How does a nanobody grip a surface where oily side chains sit among charged and polar ones? The site on this GreA/GreB family transcription elongation factor from Orenia marismortui is built mostly from strands and loops, and it mixes isoleucines and phenylalanines with aspartate, histidine and lysine. A binder has to cover the nonpolar parts without leaving polar groups buried and unpaired.

Target sequence: MVDKVELGCKVKLKDLIIELEHDYRIVDENMQDIKKQNFSYKSPFGQAVLGARKGEIVEVKSEAGIIKYKVLDIFER

Starting nanobody: QVQLQESGGGLVQAGGSLRLSCAASGRTDSLYYMGWFRQAPGKEREFVATINLSSGSTYYTDSVKGRFTISRDNAKNTVYLQMNSLKPDDTAVYYCAAVDEDVNPTLIFFMLKYWGQGTQVTVSS

Predicted complex (target, then binder):
């Protein structure tokens, strides 16, 4: 059981703009596949979510604006 | 290839209304979402509203809920943003944008492919 988001984790986030939950995975640098919800740990998404704990709100800066997520759950794989 | 053209911006007094239009041309049958974003001077671009073109599902940022309505006219390949009870804080350039992938709406911010040139909305007190 992990208590913070690490490389390789799957995370359940609530998108606070769209108000929907979804699962995302933090992956290694060359494994990013946004359509499969796999984000590189070096991406703005990865950098914002790494180290976050359940219940925290994180902000991701994108070219279309800032996205806010609430961390609902963290899974080791 | 898709082109987006906004219209309907202008100057309006606080409390007034405007309707923005975004007409899509080209391969419009490839589009799954269209939406509105805005950027005020010196601020980051922010999400306003989006609509799933197949289901009609709509999503809004909190600051516009109850005041703005996004809608679509499939026959004209056009989406609209009806903006009521306008406030000076709504002053911005409004951009239309579109996604040509059938994705979960939580991915929209990462999948925006087409952008319009923007239309200015100015709300005076």
């Amino acid at each position: 059981m992990v208590d913070k988001v690490e490389l390789g984790c799957k995370v359940k986030l609530k998108d606070l703009i769209i108000e929907l939950e979804h699962d995302y995975r933090i992956v290694d640098e060359n494994m990013q596949d946004i359509k499969k919800q796999n984000f590189s740990y070096k991406s703005p998404f990865g950098q914002a979510v790494l180290g976050a704990r359940k219940g925290e709100i994180v902000e991701v800066k994108s070219e279309a604006g800032i996205i806010k997520y609430k961390v609902l759950d963290i899974f080791e794989r | 290839q898709v082109q987006l053209q906004e219209s309907g911006g202008g100057l309006v007094q606080a409390g007034g209304s405007l309707r923005l239009s975004c007409a899509a041309s080209g391969r419009t049958d490839s589009l799954y979402y269209m939406g509105w974003f805005r950027q005020a001077p010196g601020k980051e671009r922010e999400f306003v509203a989006t609509i799933n073109l197949s289901s009609g599902s709509t999503y809004y940022t909190d600051s516009v809920k109850g005041r703005f309505t996004i809608s679509r006219d499939n026959a004209k390949n056009t989406v609209y943003l009806q903006m009521n009870s306008l406030k000076p804080d709504d002053t911005a350039v409004y951009y239309c944008a579109a996604v040509d992938e059938d994705v979960n709406p939580t991915l929209i911010f990462f999948m925006l492919k087409y952008w319009g040139q923007g239309t200015q909305v100015t709300v005076s007190s």

Every structure and outcome here is a computer prediction, with nothing measured at the bench. Residues are numbered sequentially along each chain, not by an antibody scheme. All mutations are in the binder, and each variant is built on and compared with the reference, the best design so far.

## Variant 1: p.Asn104Gln and p.Pro105Arg

In the binder's CDR3 loop, Asn104 rests against target His22, while Pro105 grazes target Ile18 and Leu20. What do longer polar side chains do here?

Result: Predicted affinity falls sharply. Gln104 finds no steady partner and, although Arg105 makes a backbone hydrogen bond to His22, binder Lys65 loses its salt bridge to target Glu19. Removing proline may also loosen the loop.

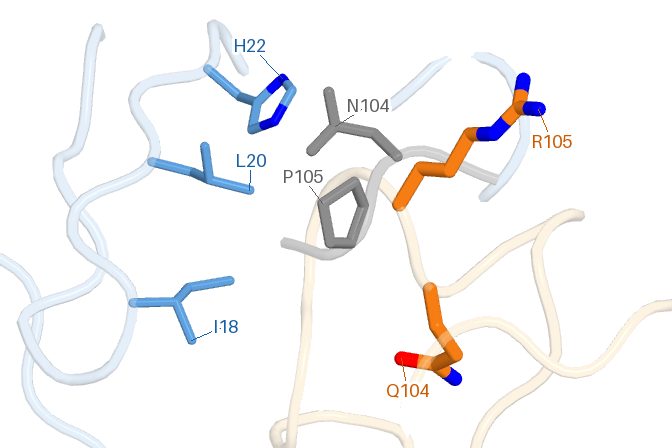
Mutations p.Asn104Gln and p.Pro105Arg, with old side chains in gray, new ones in orange, and target Ile18, Leu20 and His22 in blue. Dashes in these pictures mark polar contacts in a single prediction; the text goes by what most predictions agree on, which may be fewer bonds.

## Variant 2: p.Thr106Met and p.Phe110Ile

CDR3's Thr106 touches target Leu20 and hydrogen-bonds to Tyr24, while binder Phe110 lies against target Ile34, Phe39 and Ile67. How do methionine and isoleucine compare?

Result: Predicted binding is weaker. Met106 spreads across the target, reaching Leu13, His22 and Tyr69 among others, but Ile110 only brushes Phe45 and Ile67. The lost aromatic packing may outweigh methionine's reach.

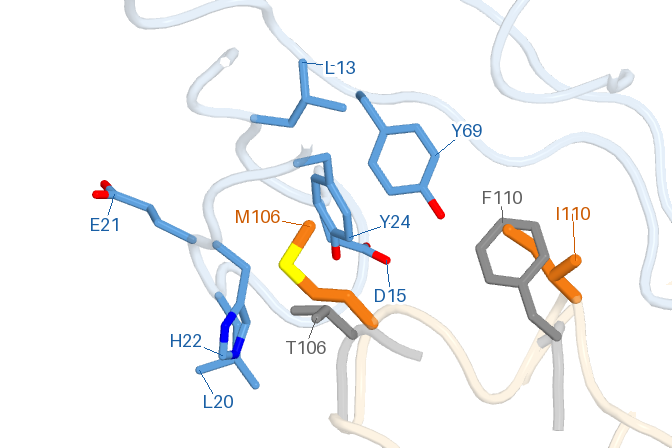
Mutations p.Thr106Met and p.Phe110Ile, with target residues including Leu20, His22, Tyr24 and Tyr69.

## Variant 3: p.Phe110Tyr and p.Met111Gln

Binder Phe110 meets target Ile34, Phe39 and Ile67, and its neighbor Met111 covers target Ile34 and Lys35. What if both become more polar?

Result: The variant is inferior by the score. Tyr110 hydrogen-bonds to target Tyr69 but leaves Ile34, which Gln111 scarcely reaches. Uncovering that isoleucine is a plausible cost.

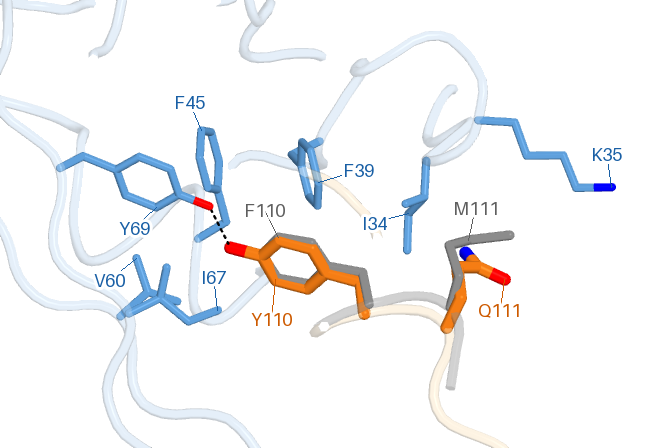
Mutations p.Phe110Tyr and p.Met111Gln near target Ile34, Phe39, Ile67 and Tyr69.

## Variant 4: p.Met111Ala

What happens when binder Met111, lying against target Ile34 and Lys35, is trimmed to a methyl group?

Result: Predicted affinity falls. Ala111 has no lasting contact with the target, suggesting that methionine's length is needed to reach the isoleucine and the lysine's hydrocarbon stem.

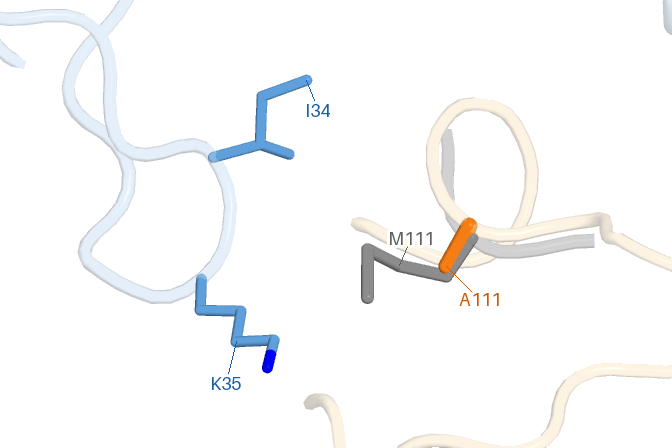
Mutation p.Met111Ala beside target Ile34 and Lys35.

## Variant 5: p.Asn104Thr and p.Thr106Arg

Binder Asn104 contacts target His22, and binder Thr106 contacts target Leu20 and Tyr24. How does a different polar pair fare?

Result: Modelled binding weakens. Thr104 only skims target Gln37, while Arg106 trades threonine's partners for packing and hydrogen bonds with His22 and Gln37. The new bonds apparently do not repay what is given up.

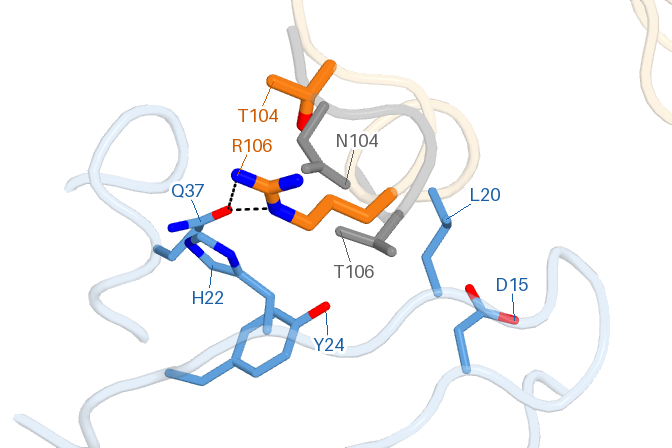
Mutations p.Asn104Thr and p.Thr106Arg near target Leu20, His22, Tyr24 and Gln37.

## Variant 6: p.Tyr33Trp and p.Asn104Pro

Tyr33 in CDR1 has no steady target contact, and CDR3's Asn104 leans on target His22. What follows from a larger ring at one and proline at the other?

Result: Predicted affinity rises, and this variant becomes the reference. Trp33 still has no steady partner, and Pro104 only grazes His22. However, binder Thr106 now packs against His22, and binder Trp115 packs and hydrogen-bonds with target Glu63. Proline may hold the loop in a useful shape, but neither mutation is tested alone.

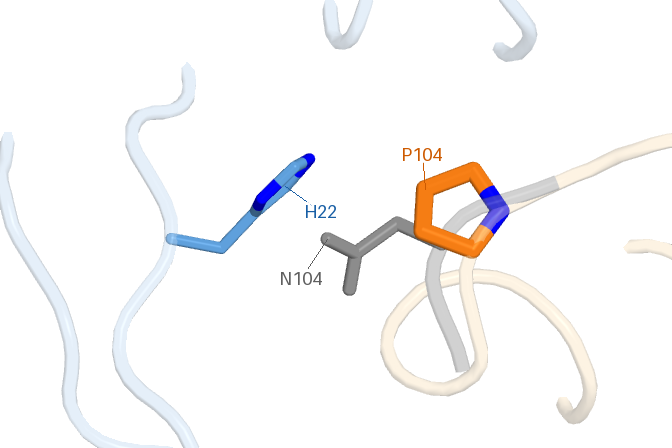
Mutation p.Asn104Pro beside target His22.

## Variant 7: p.Tyr59Ile and p.Leu112Asn

In the new reference, CDR2's Tyr59 covers target Ile18 and Leu20, and CDR3's Leu112 lightly touches target Glu63 and Ala64. What do isoleucine and asparagine change?

Result: Predicted binding is weaker. Ile59 keeps only Ile18, Asn112 just brushes Ala64, and binder Trp115 lets go of Glu63. Thinner packing is a likely cause, and either mutation could be responsible.

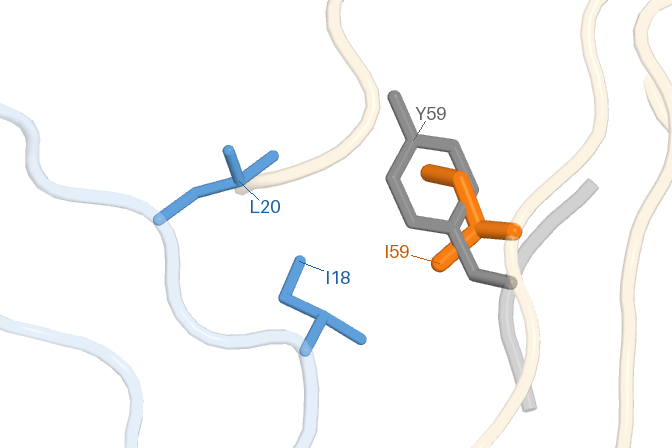
Mutation p.Tyr59Ile beside target Ile18 and Leu20.

## Variant 8: p.Tyr59Phe and p.Phe110Leu

Binder Tyr59 sits on target Ile18 and Leu20, and binder Phe110 now meets target Ile34, Phe39, Phe45 and Ile67. What if the first loses its hydroxyl and the second its ring?

Result: By the score, this pair is inferior. Phe59 keeps both partners, whereas Leu110 loses Ile34 and Phe45. That points toward position 110 without isolating it.

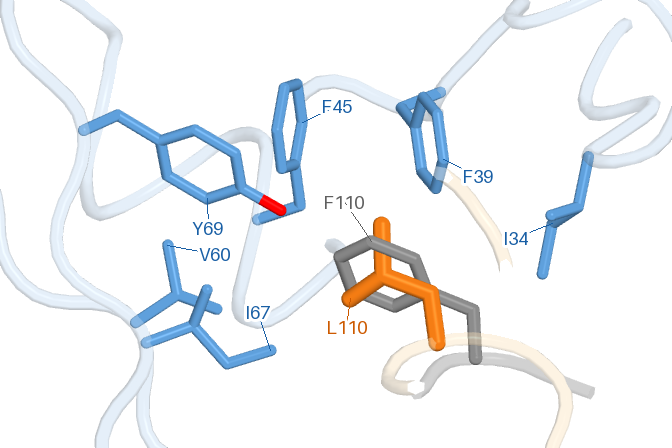
Mutation p.Phe110Leu among target Ile34, Phe39, Phe45 and Ile67.

## Variant 9: p.Phe110Met

Can flexible methionine stand in for binder Phe110 against target Ile34, Phe39, Phe45 and Ile67?

Result: Computed affinity drops. Met110 holds the phenylalanines but loses both isoleucines. A broad, flat ring seems to span this hydrophobic patch better than a slender chain.

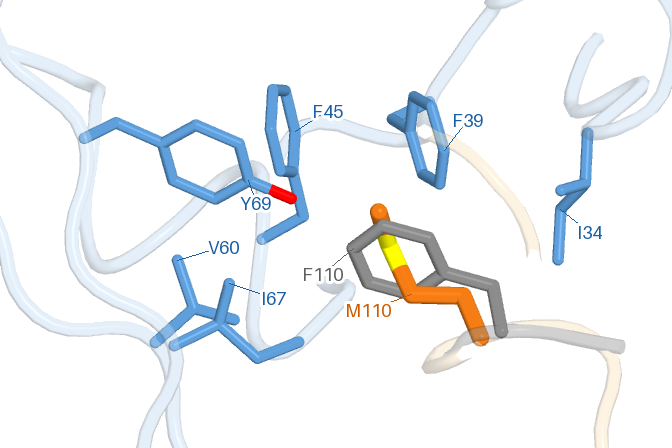
Mutation p.Phe110Met among target Ile34, Phe39, Phe45 and Ile67.

## Variant 10: p.Pro105Gly

CDR3's Pro105 rests on target Ile18 in this reference. How does the loop respond to glycine?

Result: The variant is predicted to bind more weakly. Gly105 hardly reaches Ile18, and binder Trp115 loses target Glu63. Proline probably supplies both a small nonpolar surface and backbone restraint.

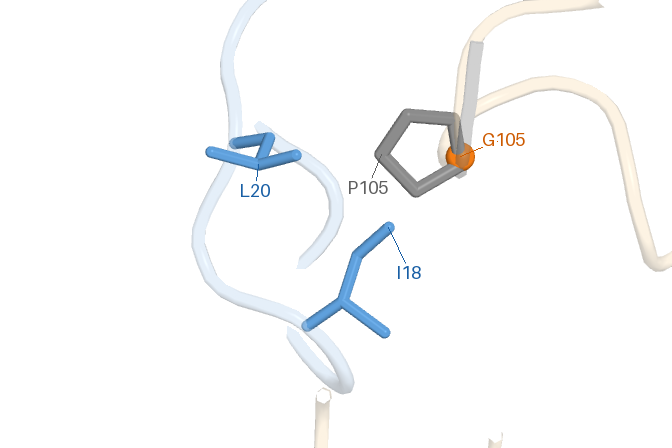
Mutation p.Pro105Gly beside target Ile18 and Leu20.

## Variant 11: p.Phe109Tyr

CDR3's Phe109 nestles against target Ile17, Ala64 and Ile67. What does adding a hydroxyl do?

Result: Predicted binding is stronger, and Tyr109 joins Trp33 and Pro104 in the reference. The ring keeps its partners and adds packing and a hydrogen bond with target Asp15. Binder Phe110 also gains target Val60 and Ser62. The likely benefit is satisfying a nearby carboxylate while preserving the ring's hydrophobic fit.

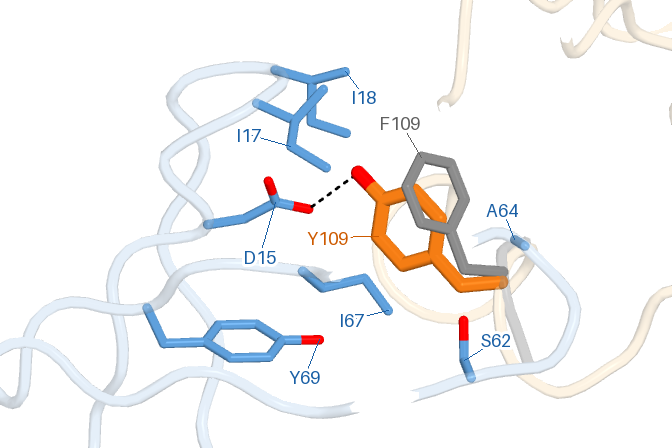
Mutation p.Phe109Tyr near target Asp15, Ile17, Ala64 and Ile67.

## Variant 12: p.Leu107Met

CDR3's Leu107 lies against target Lys35, Gln37 and Phe39. Does an unbranched chain suit this spot?

Result: Predicted affinity declines. Met107 exchanges Lys35 for target Tyr24 and Ile34. Meanwhile binder Phe110 loses Ile34, and binder Thr106 loses the hydrogen bond it makes to target His22 in the reference. Methionine may be disturbing its neighbors.

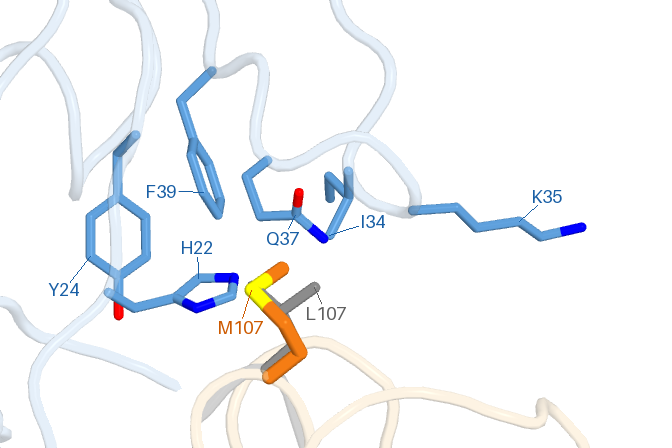
Mutation p.Leu107Met near target Tyr24, Ile34, Lys35, Gln37 and Phe39.

## Variant 13: p.Tyr109Thr and p.Phe110Val

Binder Tyr109 bonds to target Asp15 and touches Ile17, Ala64 and Ile67, while binder Phe110 spans the patch around target Phe39. How do small branched residues compare?

Result: Predicted binding is far weaker. Thr109 retains Ala64 and Ile67, Val110 only Ile67, and binder Glu101 loses its salt bridge to target Lys35. The replacements appear too short to fill the site.

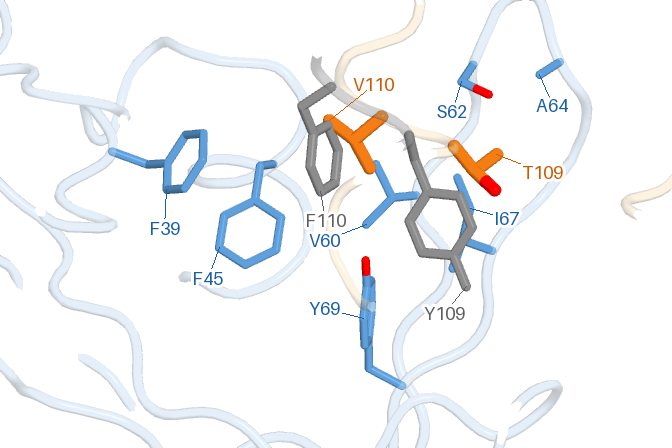
Mutations p.Tyr109Thr and p.Phe110Val near target Phe39, Phe45, Ala64 and Ile67.

## Variant 14: p.Tyr109Leu and p.Phe110Trp

Among their contacts, binder Tyr109 reaches target Asp15 and Ile17, and binder Phe110 reaches target Ile34. What if the first shrinks while the second grows?

Result: The score puts this variant far below the reference. Leu109 loses Asp15 and Ile17. Trp110 keeps most of phenylalanine's contacts and hydrogen-bonds to target Tyr69, but gives up Ile34. Extra bulk at one position seemingly cannot replace the fit at the other.

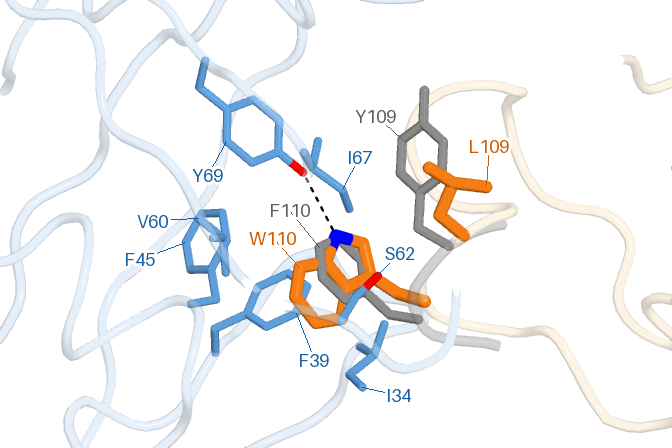
Mutations p.Tyr109Leu and p.Phe110Trp near target Ile34, Phe39, Ile67 and Tyr69.

## Variant 15: p.Leu107Trp and p.Met111Thr

Binder Leu107 contacts target Lys35, Gln37 and Phe39, and binder Met111 contacts target Ile34 and Lys35. What comes of pairing a large ring with a short polar residue?

Result: Predicted affinity falls steeply. Trp107 settles on target Tyr24, Ile34 and Phe39, and Thr111 keeps only Ile34. Both leave Lys35, as does binder Glu101, so abandoning that lysine may explain much of the loss.

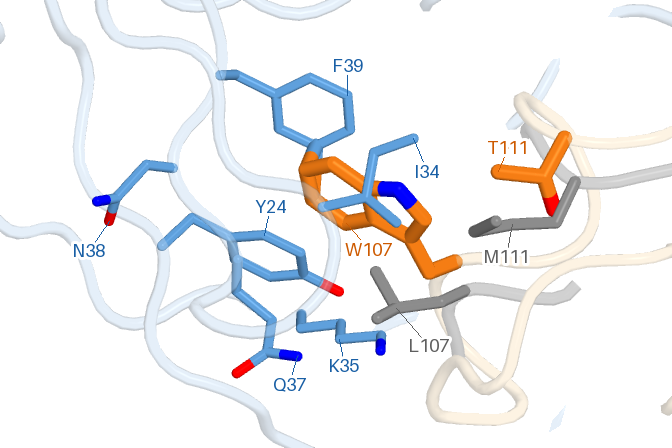
Mutations p.Leu107Trp and p.Met111Thr near target Tyr24, Ile34, Lys35 and Phe39.

## Variant 16: p.Tyr109Met

Binder Tyr109 engages target Asp15, Ile17, Ala64 and Ile67. How does methionine fare in its place?

Result: Binding is predicted to weaken. Met109 touches target Ala64, Gly65 and Ile67 but misses Asp15 and Ile17, and binder Phe110 loses target Val60 and Ser62. Tyrosine may help seat its neighbor as well as supply a hydrogen bond.

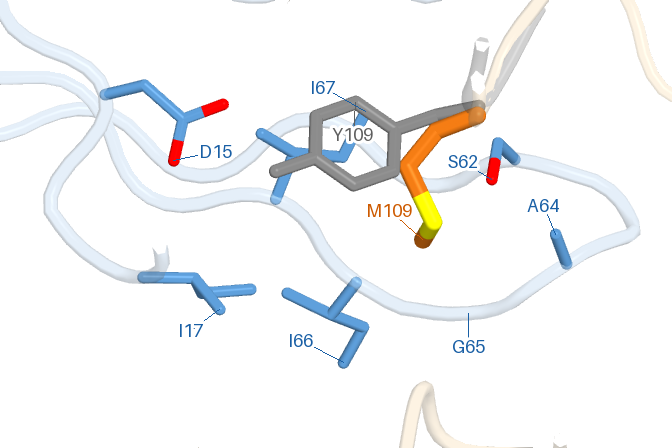
Mutation p.Tyr109Met near target Asp15, Ile17, Ala64, Gly65 and Ile67.

## Variant 17: p.Glu101Gln and p.Thr106Leu

CDR3's Glu101 forms a salt bridge with target Lys35, while binder Thr106 touches target Leu20 and hydrogen-bonds to His22. What happens without the charge and the hydroxyl?

Result: This variant is markedly inferior by the score. Gln101 makes just a hydrogen bond to Lys35. Leu106 adds packing with target Asp15 and Ile18 but loses the His22 hydrogen bond, and binder Pro104 and Pro105 lose their packing. Lost polar pairing and a shifted loop could both contribute.

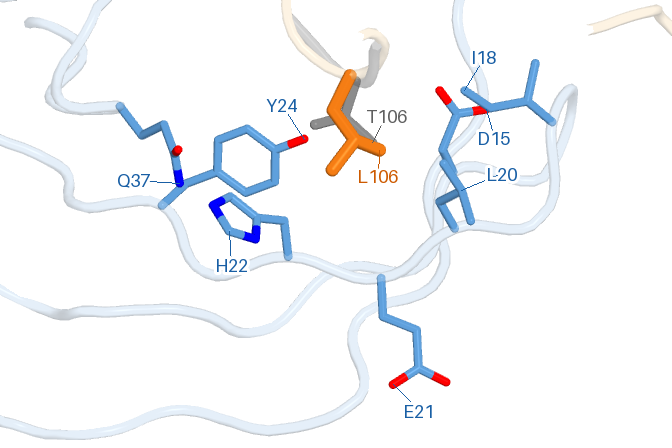
Mutation p.Thr106Leu near target Asp15, Ile18, Leu20 and His22.

## What the target asks of a binder

The best design overall is variant 11, carrying p.Tyr33Trp, p.Asn104Pro and p.Phe109Tyr. Its predicted binding is much stronger than the starting nanobody's, and its interface is modelled with confidence.

Final sequence: QVQLQESGGGLVQAGGSLRLSCAASGRTDSLYWMGWFRQAPGKEREFVATINLSSGSTYYTDSVKGRFTISRDNAKNTVYLQMNSLKPDDTAVYYCAAVDEDVPPTLIYFMLKYWGQGTQVTVSS

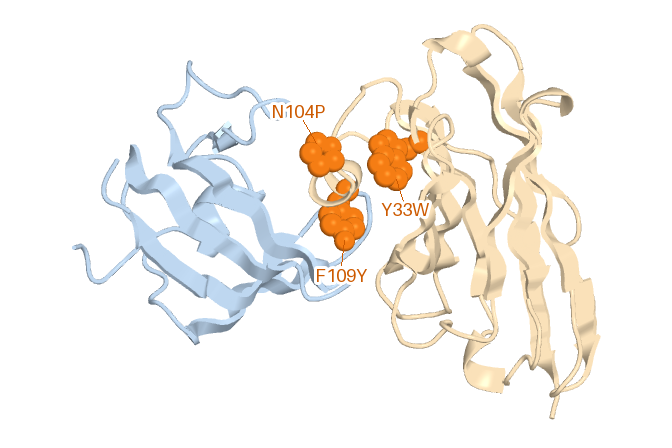
The whole final complex, with the target in pale blue, the binder in pale orange and side chains that differ from the start as orange spheres.

The predictions favor an interface led by CDR3, with adjacent aromatic rings at its center. Binder position 109 does best with tyrosine, which combines hydrophobic packing with a hydrogen bond to target Asp15. Position 110 does best with phenylalanine, spanning target Ile34, Phe39, Phe45, Val60 and Ile67.

Around these, they favor branched Leu107 and long, nonpolar Met111 near target Lys35, and rigid Pro105 against target Ile18. Support for the binder's acidic Glu101, small polar Thr106, aromatic Tyr59 and the combination of Trp33 with Pro104 is less direct, because it comes from paired mutations.

The predictions argue against removing either central ring, shortening Met111, putting glycine at position 105, or giving up established packing for a new hydrogen bond. They favor a polar group that reaches a partner while the hydrophobic fit stays intact.